Engineer: A phenylalanine on a strand marks this site, with the antibody's heavy-chain loops gathered around its ring. The target is an acetyltransferase (GNAT) domain protein from Pseudomonadota, possibly just one domain of it.

Target: MLRALIERARLQQVHVLVGGIDATNAGSVALHRKLGFLHAGTITQAGFKFGRWLDLAFYQLTLDTPLRPVDG

Starting antibody Fv: VH: QVQLVQSGAEVKKPGSSVKVSCKASGGSFRVYTIGWVRQAPGQGLEWVGSVFPPLGIKNYARKFQGRVTITADKSSNIAYMELTSLRFEDTAVYYCARANLLSLGDDEWAIGFAGDVWGQGTTVTVSS VL: QSALTQPPSASGSPGQSVTISCTGTYNDVVDLDYVSWYQQHAGKVPKLMIFEVSKRPSGVPDRFSGSKSGNTASLTVSGLQAEDEADYYCSSSDIVTQKAVFGGGTKLTVL

Predicted structure:
Amino acid sequence: MLRALIERARLQQVHVLVGGIDATNAGSVALHRKLGFLHAGTITQAGFKFGRWLDLAFYQLTLDTPLRPVDG
Amino acid sequence: QVQLVQSGAEVKKPGSSVKVSCKASGGSFRVYTIGWVRQAPGQGLEWVGSVFPPLGIKNYARKFQGRVTITADKSSNIAYMELTSLRFEDTAVYYCARANLLSLGDDEWAIGFAGDVWGQGTTVTVSS
Amino acid sequence: QSALTQPPSASGSPGQSVTISCTGTYNDVVDLDYVSWYQQHAGKVPKLMIFEVSKRPSGVPDRFSGSKSGNTASLTVSGLQAEDEADYYCSSSDIVTQKAVFGGGTKLTVL
């Protein structure tokens, strides 16, 4: 569940959460956008499922964590 | 038959730097994470860091942050790991490994590391 | 302190089953949904045996199986054979931080 991953990312002090989805899955695209994700890139034929190659759209969410970031 | 071929063994002095290369032959890096894992003599495997070349995303183990740089050149299918300020305890075999995207539910994928193709290893010896 | 703890050794006789544990031990978040297992024979490179807890790569025999319960992942080798004698490492890949960690390794001896 995507909301649970967002909560986990905040607890782990992560600044950017990234995930890939089937670019043609309108429901998943809409859910990511509703939750504030922005498109980061699409990689053609990057996944294989259902007997076919899938383009994967990668989405990222920038969080307000860490509250006190340090040089990496 | 993807193979990862690494650069040759290196002998370095403390305080110096080493840059190890990892070239894919028979395939490309276009959808894979490239990770670096080291193994000191008689010791276990230790993850150093990784890069996801399609998006330029890099992650390092905390122990190596500030001393390691991992890069990839998609056009040549070569990944690099550079480790600076070498210490005696950096003596190890350094492996590169390729990983597929990880599954996240039915229609989602995540960036992560489960190395399915490994290079032959590069021995780095730090000695005065 | 490692975030993943394995027993240093395990043993079994030919034909038996052996289970190697990999336990998340601490304050550090360990993602046991993305545990991998690697086999390493002496002087050889590691080989991926299990990924995503229980999936086998092509070419890995089904007598190697993986599972998890609570904060422990397990590798079970059934029908133990002499060639199974090797070091075995678990690893966790955290899909949120995109970092990974290895357990300390288990030397499996076939008696």

Analyst: Every gain, loss or tie I describe, and every structure, is a computational estimate rather than a measurement. Numbering is sequential along each chain, and heavy or light identifies an antibody residue.

Engineer: The first step is light L32I. What happens?

Analyst: Light L32, in CDR-L1, has no lasting target contact, and predicted affinity is essentially unchanged. Isoleucine makes none either, though heavy L104 slips off target L5. The parent sequence, our best so far, changes only when a step improves on it.

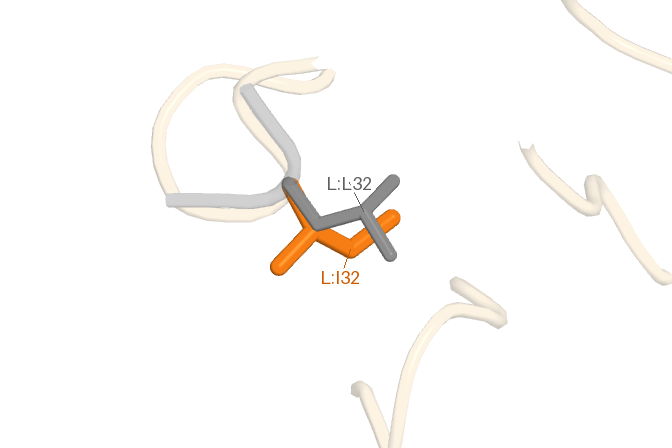
Light L32I is shown with the old side chain gray and the new one orange; target residues, blue in close-ups, are too distant to appear. Throughout, dashed lines are the polar contacts of just the one model drawn; only those that persist from model to model count as bonds in the text.

Engineer: What about heavy G105D, in CDR-H3?

Analyst: The glycine only grazes target K49. The edit is neutral in silico, although aspartate rests against target M1 and makes a backbone hydrogen bond to K49.

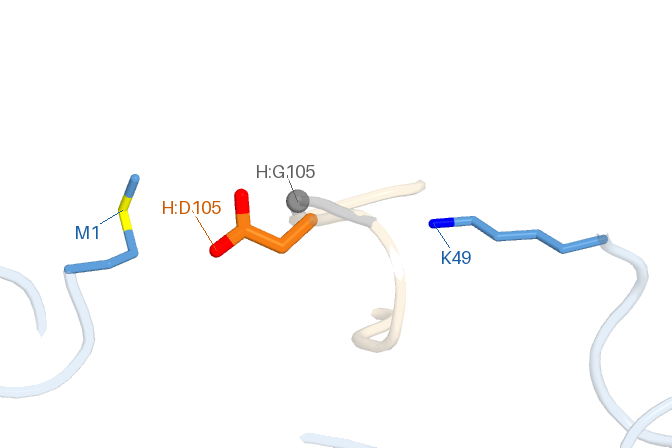
Heavy G105D is shown with target M1 and K49.

Engineer: And light D94G, in CDR-L3?

Analyst: The aspartate forms a salt bridge with target R8 and a hydrogen bond to Q12. Predicted affinity is higher, so the edit enters the parent sequence. Glycine has no steady contact, but light D33 now pairs with target R8, and light I95 and V96 settle against target L5. Removing the side chain may let the loop fit this helix better while another acid takes over the charge pairing.

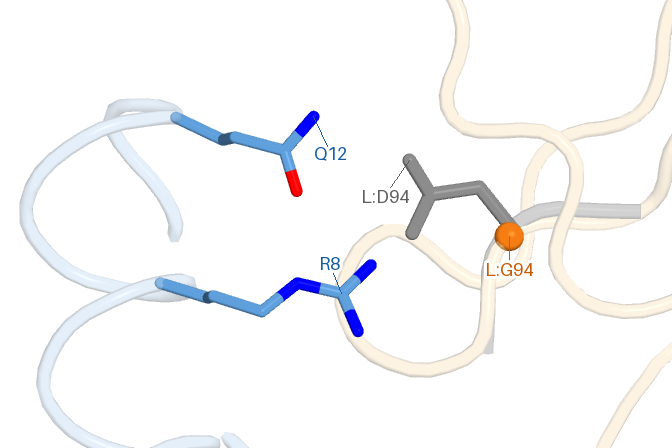
Light D94G is shown with target R8 and Q12.

Engineer: How do heavy L101H, heavy D106E and light V96F fare together?

Analyst: Heavy L101 lies against target F58, that strand phenylalanine, and the heavy D106 backbone bonds to target K49. Light V96 nestles among target L5, R8, A9 and L17. The combination is predicted to destabilize the complex. Histidine only skims target F58, glutamate keeps the backbone bond, and phenylalanine also reaches target Q12 and V14. Heavy D107 loses its hydrogen bonds to target D22 and N25. Poorer packing or a displaced CDR-H3 could be responsible, but this step isolates no edit.

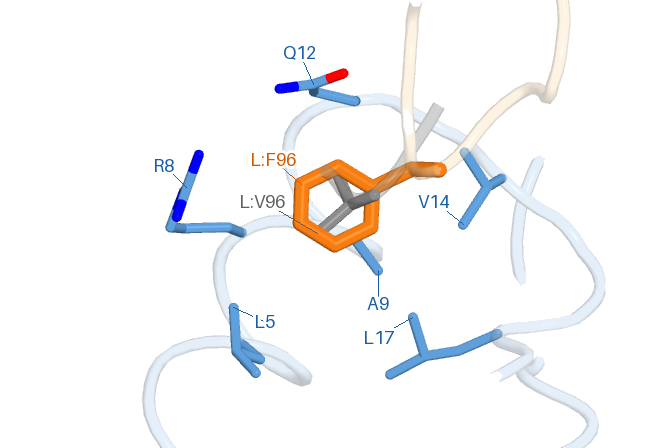
Light V96F is shown with target L5, R8, A9, Q12, V14 and L17.

Engineer: What about heavy R30K, heavy L101H and light I95A?

Analyst: Heavy R30, in CDR-H1, hydrogen-bonds to the backbone of target T44 and Q45. Heavy L101 touches target F58, and light I95 touches target L5. Predicted affinity is much lower. Lysine loses those bonds, perhaps because it lacks arginine's broad array of donors, and alanine leaves the helix. Histidine retains target F58 here, while the light D33 salt bridge disappears. Each edit's share is unclear.

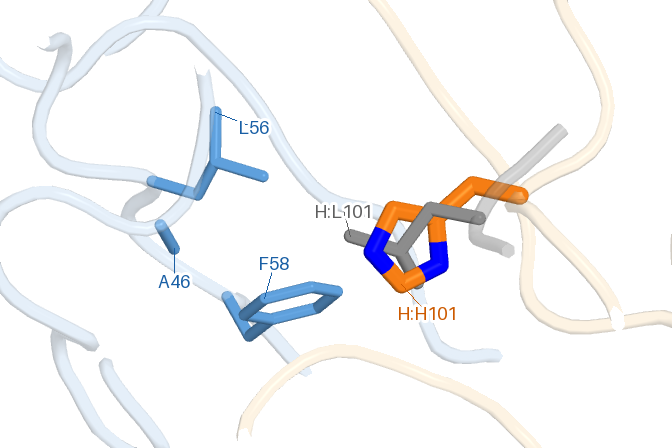
Heavy L101H is shown with target A46, L56 and F58.

Engineer: Next are heavy S103A, G105M and I111P, all in CDR-H3.

Analyst: The serine brushes target K49, the glycine backbone now bonds to it, and the isoleucine sits against target F58. This set underperforms in silico. Alanine and methionine hold no contact, proline only grazes target V18, and heavy D107 again loses its bonds. Proline may distort the loop, though the other edits could contribute.

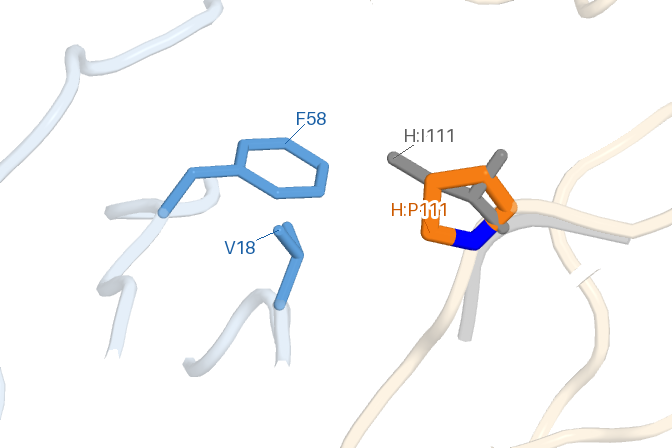
Heavy I111P is shown with target V18 and F58.

Engineer: And heavy P54L and G105F with light V96M?

Analyst: The proline, in CDR-H2, touches target I43, the glycine bonds to target K49, and the valine sits between the target's helix and L17. Together the edits are expected to reduce affinity. Leucine adds target F58, phenylalanine trades the bond for target M1, L2 and L5, and methionine keeps valine's partners. However, heavy F52, heavy I111 and light I95 lose packing, suggesting that added bulk displaces other side chains.

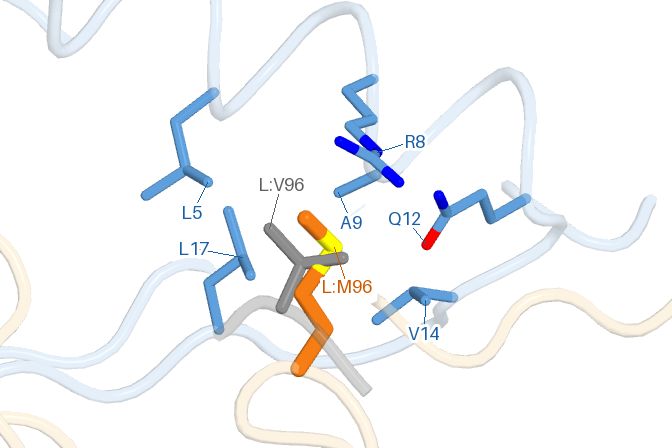
Light V96M is shown with target L5, R8, A9, Q12, V14 and L17.

Engineer: What does heavy F52L do alone?

Analyst: This CDR-H2 ring spans target I43 and F58. With leucine, predicted affinity is lower. It holds neither partner, and heavy R30 loses its bond to target Q45. Hydrophobicity alone seems insufficient without the ring's reach and flat face.

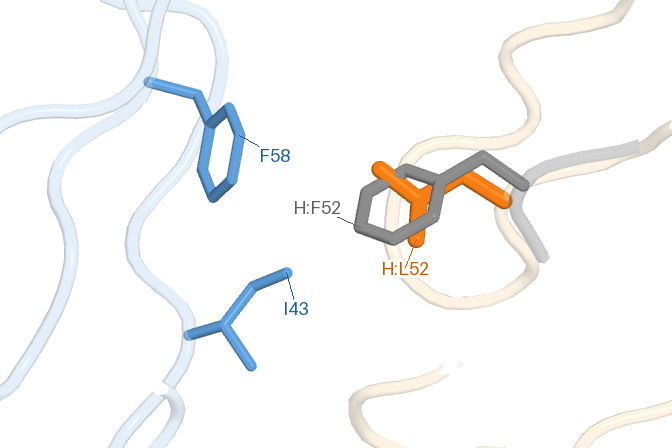
Heavy F52L is shown with target I43 and F58.

Engineer: And light V96F by itself?

Analyst: Valine contacts target L5, R8, A9 and L17, and the edit is predicted to destabilize the complex. The ring adds target Q12 and V14, but heavy G105 and D107 lose their hydrogen bonds, although the latter gains a salt bridge to target K49. Those losses echo the earlier combination containing this edit, so a ring here probably shifts how CDR-H3 sits.

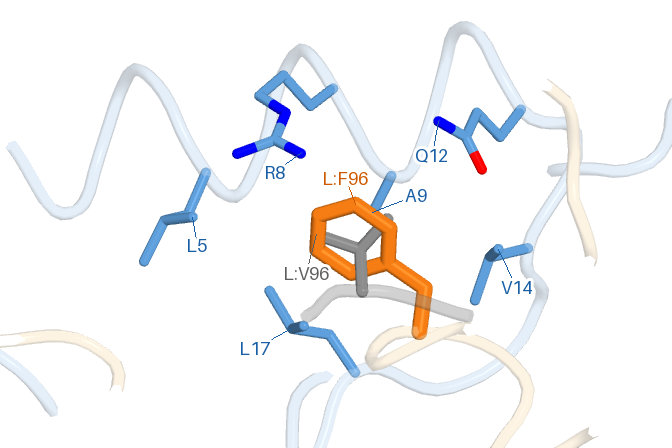
Light V96F is shown alongside target L5, R8, A9, Q12, V14 and L17.

Engineer: How about heavy I57Y?

Analyst: The isoleucine, in CDR-H2, rests on target V18. The edit is expected to enhance affinity and joins the parent sequence. Tyrosine keeps that contact, and both packs against and hydrogen-bonds to target Q60. A ring tipped with a hydroxyl plausibly suits this boundary between nonpolar and polar strand residues.

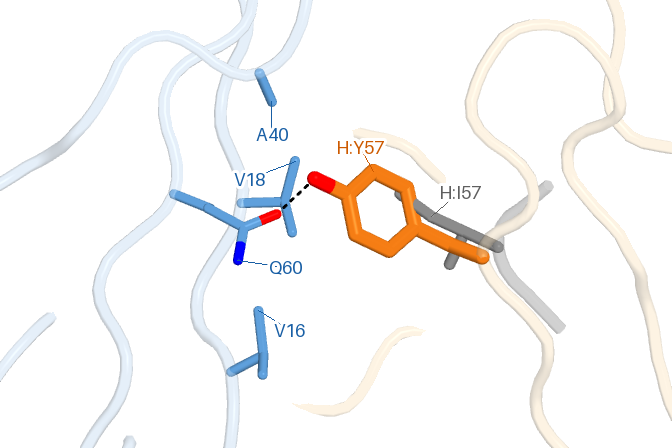
Heavy I57Y is shown with target V16, V18, A40 and Q60.

Engineer: What follows from heavy L104V and G105Q with light D31T?

Analyst: The leucine skims target L5, the glycine bonds to target K49, and the aspartate pairs with target R8 and bonds to Q12. Predicted affinity holds about level. Valine brushes target K49, glutamine meets target M1, and threonine only grazes target R8. The salt bridge may be dispensable, or its loss may be offset.

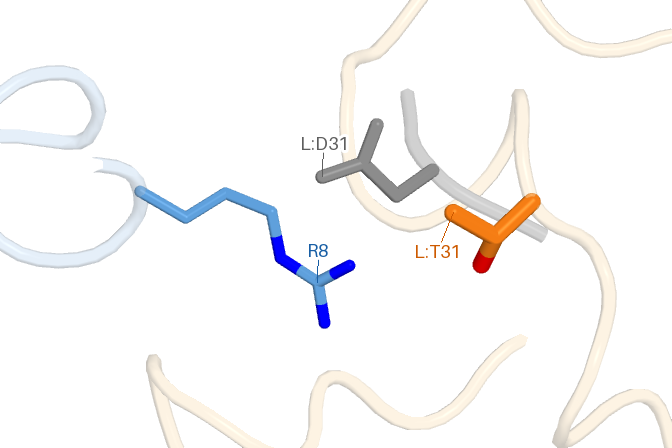
Light D31T is shown with target R8, the old binder overlaid on the new pose.

Engineer: And heavy S28T?

Analyst: This CDR-H1 serine has no persistent target contact. The edit ties in silico, probably because threonine has none either.

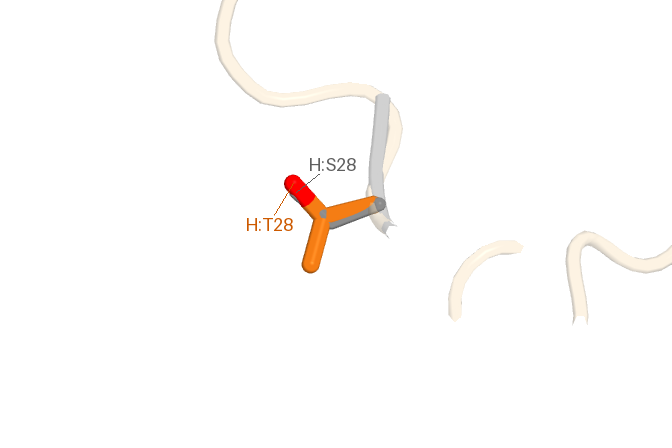
Heavy S28T is shown with no target residue near enough to draw.

Engineer: What about heavy R30S and L101F with light D31S?

Analyst: The arginine bonds to the backbone of target T44 and Q45, the leucine touches target F58, and the aspartate engages target R8 and Q12. The trio underperforms in silico. Heavy S30 loses the backbone bonds, while light S31 hydrogen-bonds to target R8. Heavy F101 spreads over target A46, L56 and F58, but heavy F52 comes off that ring. Either crowding or the missing arginine could explain it.

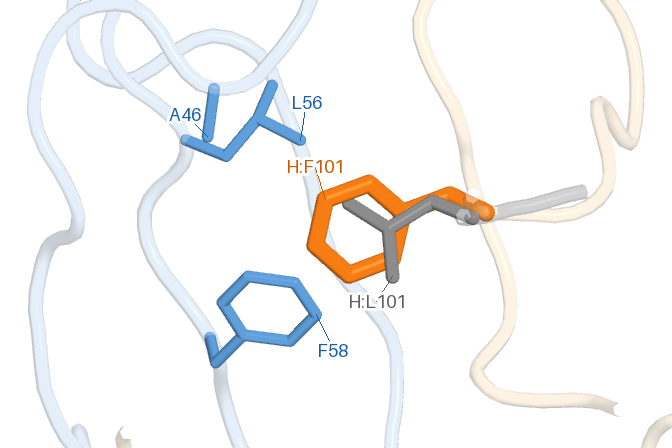
Heavy L101F is shown with target A46, L56 and F58.

Engineer: How does heavy W109F fare?

Analyst: This CDR-H3 tryptophan bonds backbone to backbone with target G20 and leans on K49 and L56. No clear change in affinity is predicted, so the parent sequence stays. Phenylalanine preserves those contacts and adds target G47, suggesting the smaller ring suffices.

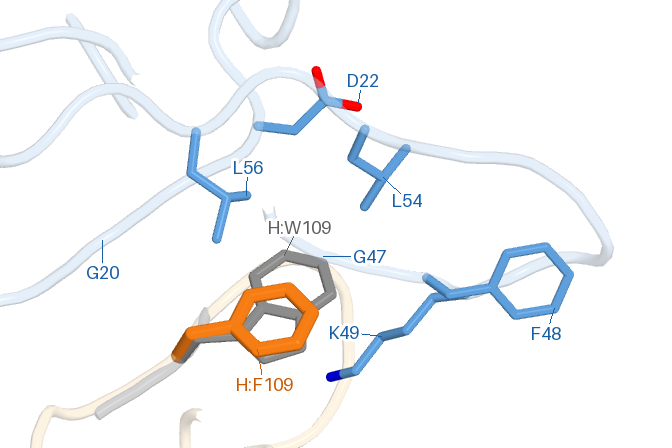
Heavy W109F is shown with target G20, G47, K49, L56 and their neighbors.

Engineer: And heavy L55S?

Analyst: The leucine, in CDR-H2, lies against target F58. The edit is predicted to destabilize the complex greatly. Serine makes no steady contact, heavy I111 also leaves target F58, and heavy Y57 loses its bond to target Q60. Leucine likely supports a hydrophobic cluster that a small polar side chain cannot maintain.

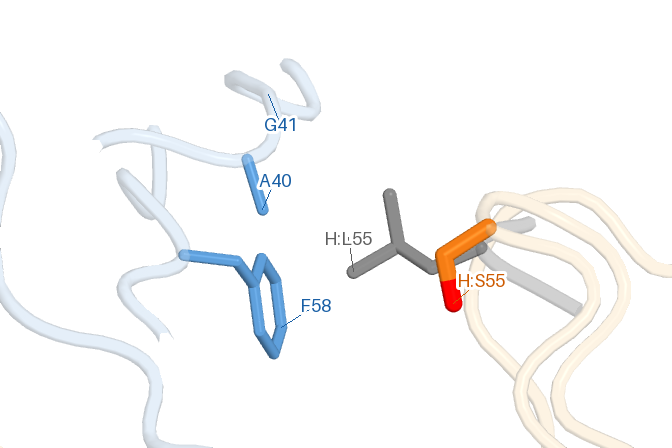
Heavy L55S is shown with target A40, G41 and F58.

Engineer: What does heavy G105D do in the current parent sequence?

Analyst: Glycine's backbone bonds to target K49. Predicted affinity stays about the same. Aspartate keeps that bond, presumably because it does not depend on glycine specifically.

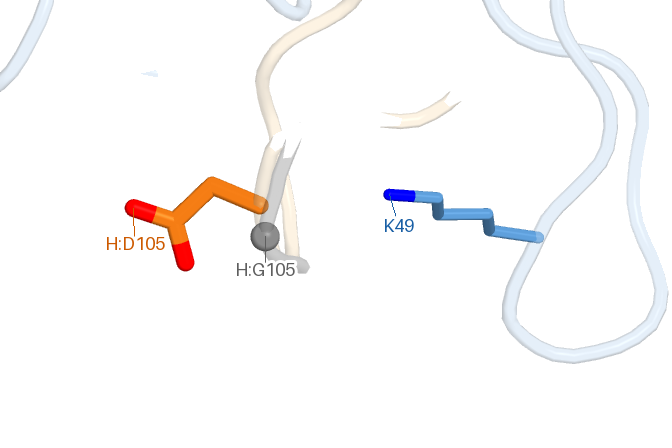
Heavy G105D is shown with target K49.

Engineer: And heavy Y32H, G105D and W109F together?

Analyst: The tyrosine, in CDR-H1, has no steady contact, the glycine bonds to target K49, and the tryptophan engages target G20, K49 and L56. This combination outperforms in silico and becomes the parent sequence. Histidine stays off the target, aspartate meets target M1, and phenylalanine again adds target G47. The heavy L104 backbone now bonds to target K49, and heavy D107 reaches target I21. Since heavy G105D and W109F are each neutral alone, the gain may come from an indirect effect of heavy Y32H or from cooperation. The contacts don't settle which.

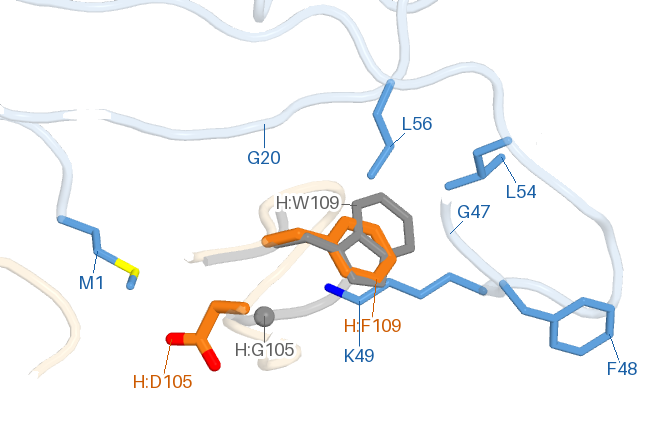
Heavy W109F and G105D are shown with target M1, G20, G47, K49, L56 and their neighbors.

Engineer: Which design is best overall?

Analyst: That one, carrying light D94G and heavy Y32H, I57Y, G105D and W109F. Its predicted affinity is far higher than the starting design's, and its interface is modelled with confidence.

Final sequence: VH: QVQLVQSGAEVKKPGSSVKVSCKASGGSFRVHTIGWVRQAPGQGLEWVGSVFPPLGYKNYARKFQGRVTITADKSSNIAYMELTSLRFEDTAVYYCARANLLSLDDDEFAIGFAGDVWGQGTTVTVSS VL: QSALTQPPSASGSPGQSVTISCTGTYNDVVDLDYVSWYQQHAGKVPKLMIFEVSKRPSGVPDRFSGSKSGNTASLTVSGLQAEDEADYYCSSSGIVTQKAVFGGGTKLTVL

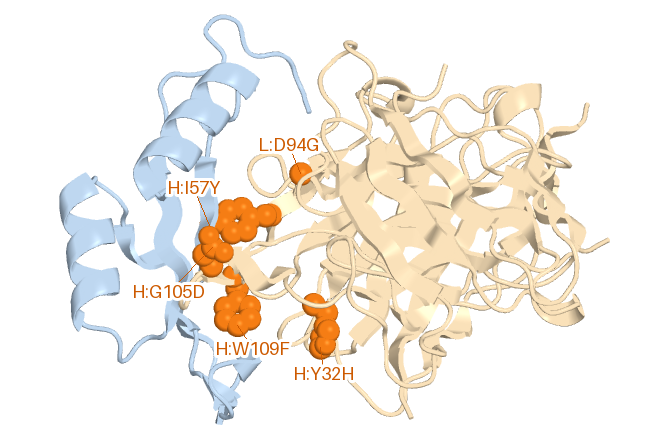
The whole final complex is shown with the target pale blue, the binder pale orange and the changed side chains as orange spheres.

Engineer: So what does this target want from a binder?

Analyst: The predictions favor a hydrophobic cluster over target I43 and F58, with an aromatic ring at heavy 52 and leucine at heavy 55. Heavy L101 and I111 complete it, and heavy R30 bonds to the nearby target backbone, though the case for these three rests on combined edits. At the cluster's edge, tyrosine at heavy 57 serves both target V18 and Q60.

They also favor a CDR-H3 that keeps its hydrogen bonds to target G20, D22, N25 and K49, with either tested ring at heavy 109. Against the helix bearing target L5 and R8, they prefer glycine at light 94 and compact valine at light 96. They argue against shrinking heavy F52, putting a small polar residue at heavy 55, or placing a ring at light 96, where extra local contact comes with lost bonds elsewhere.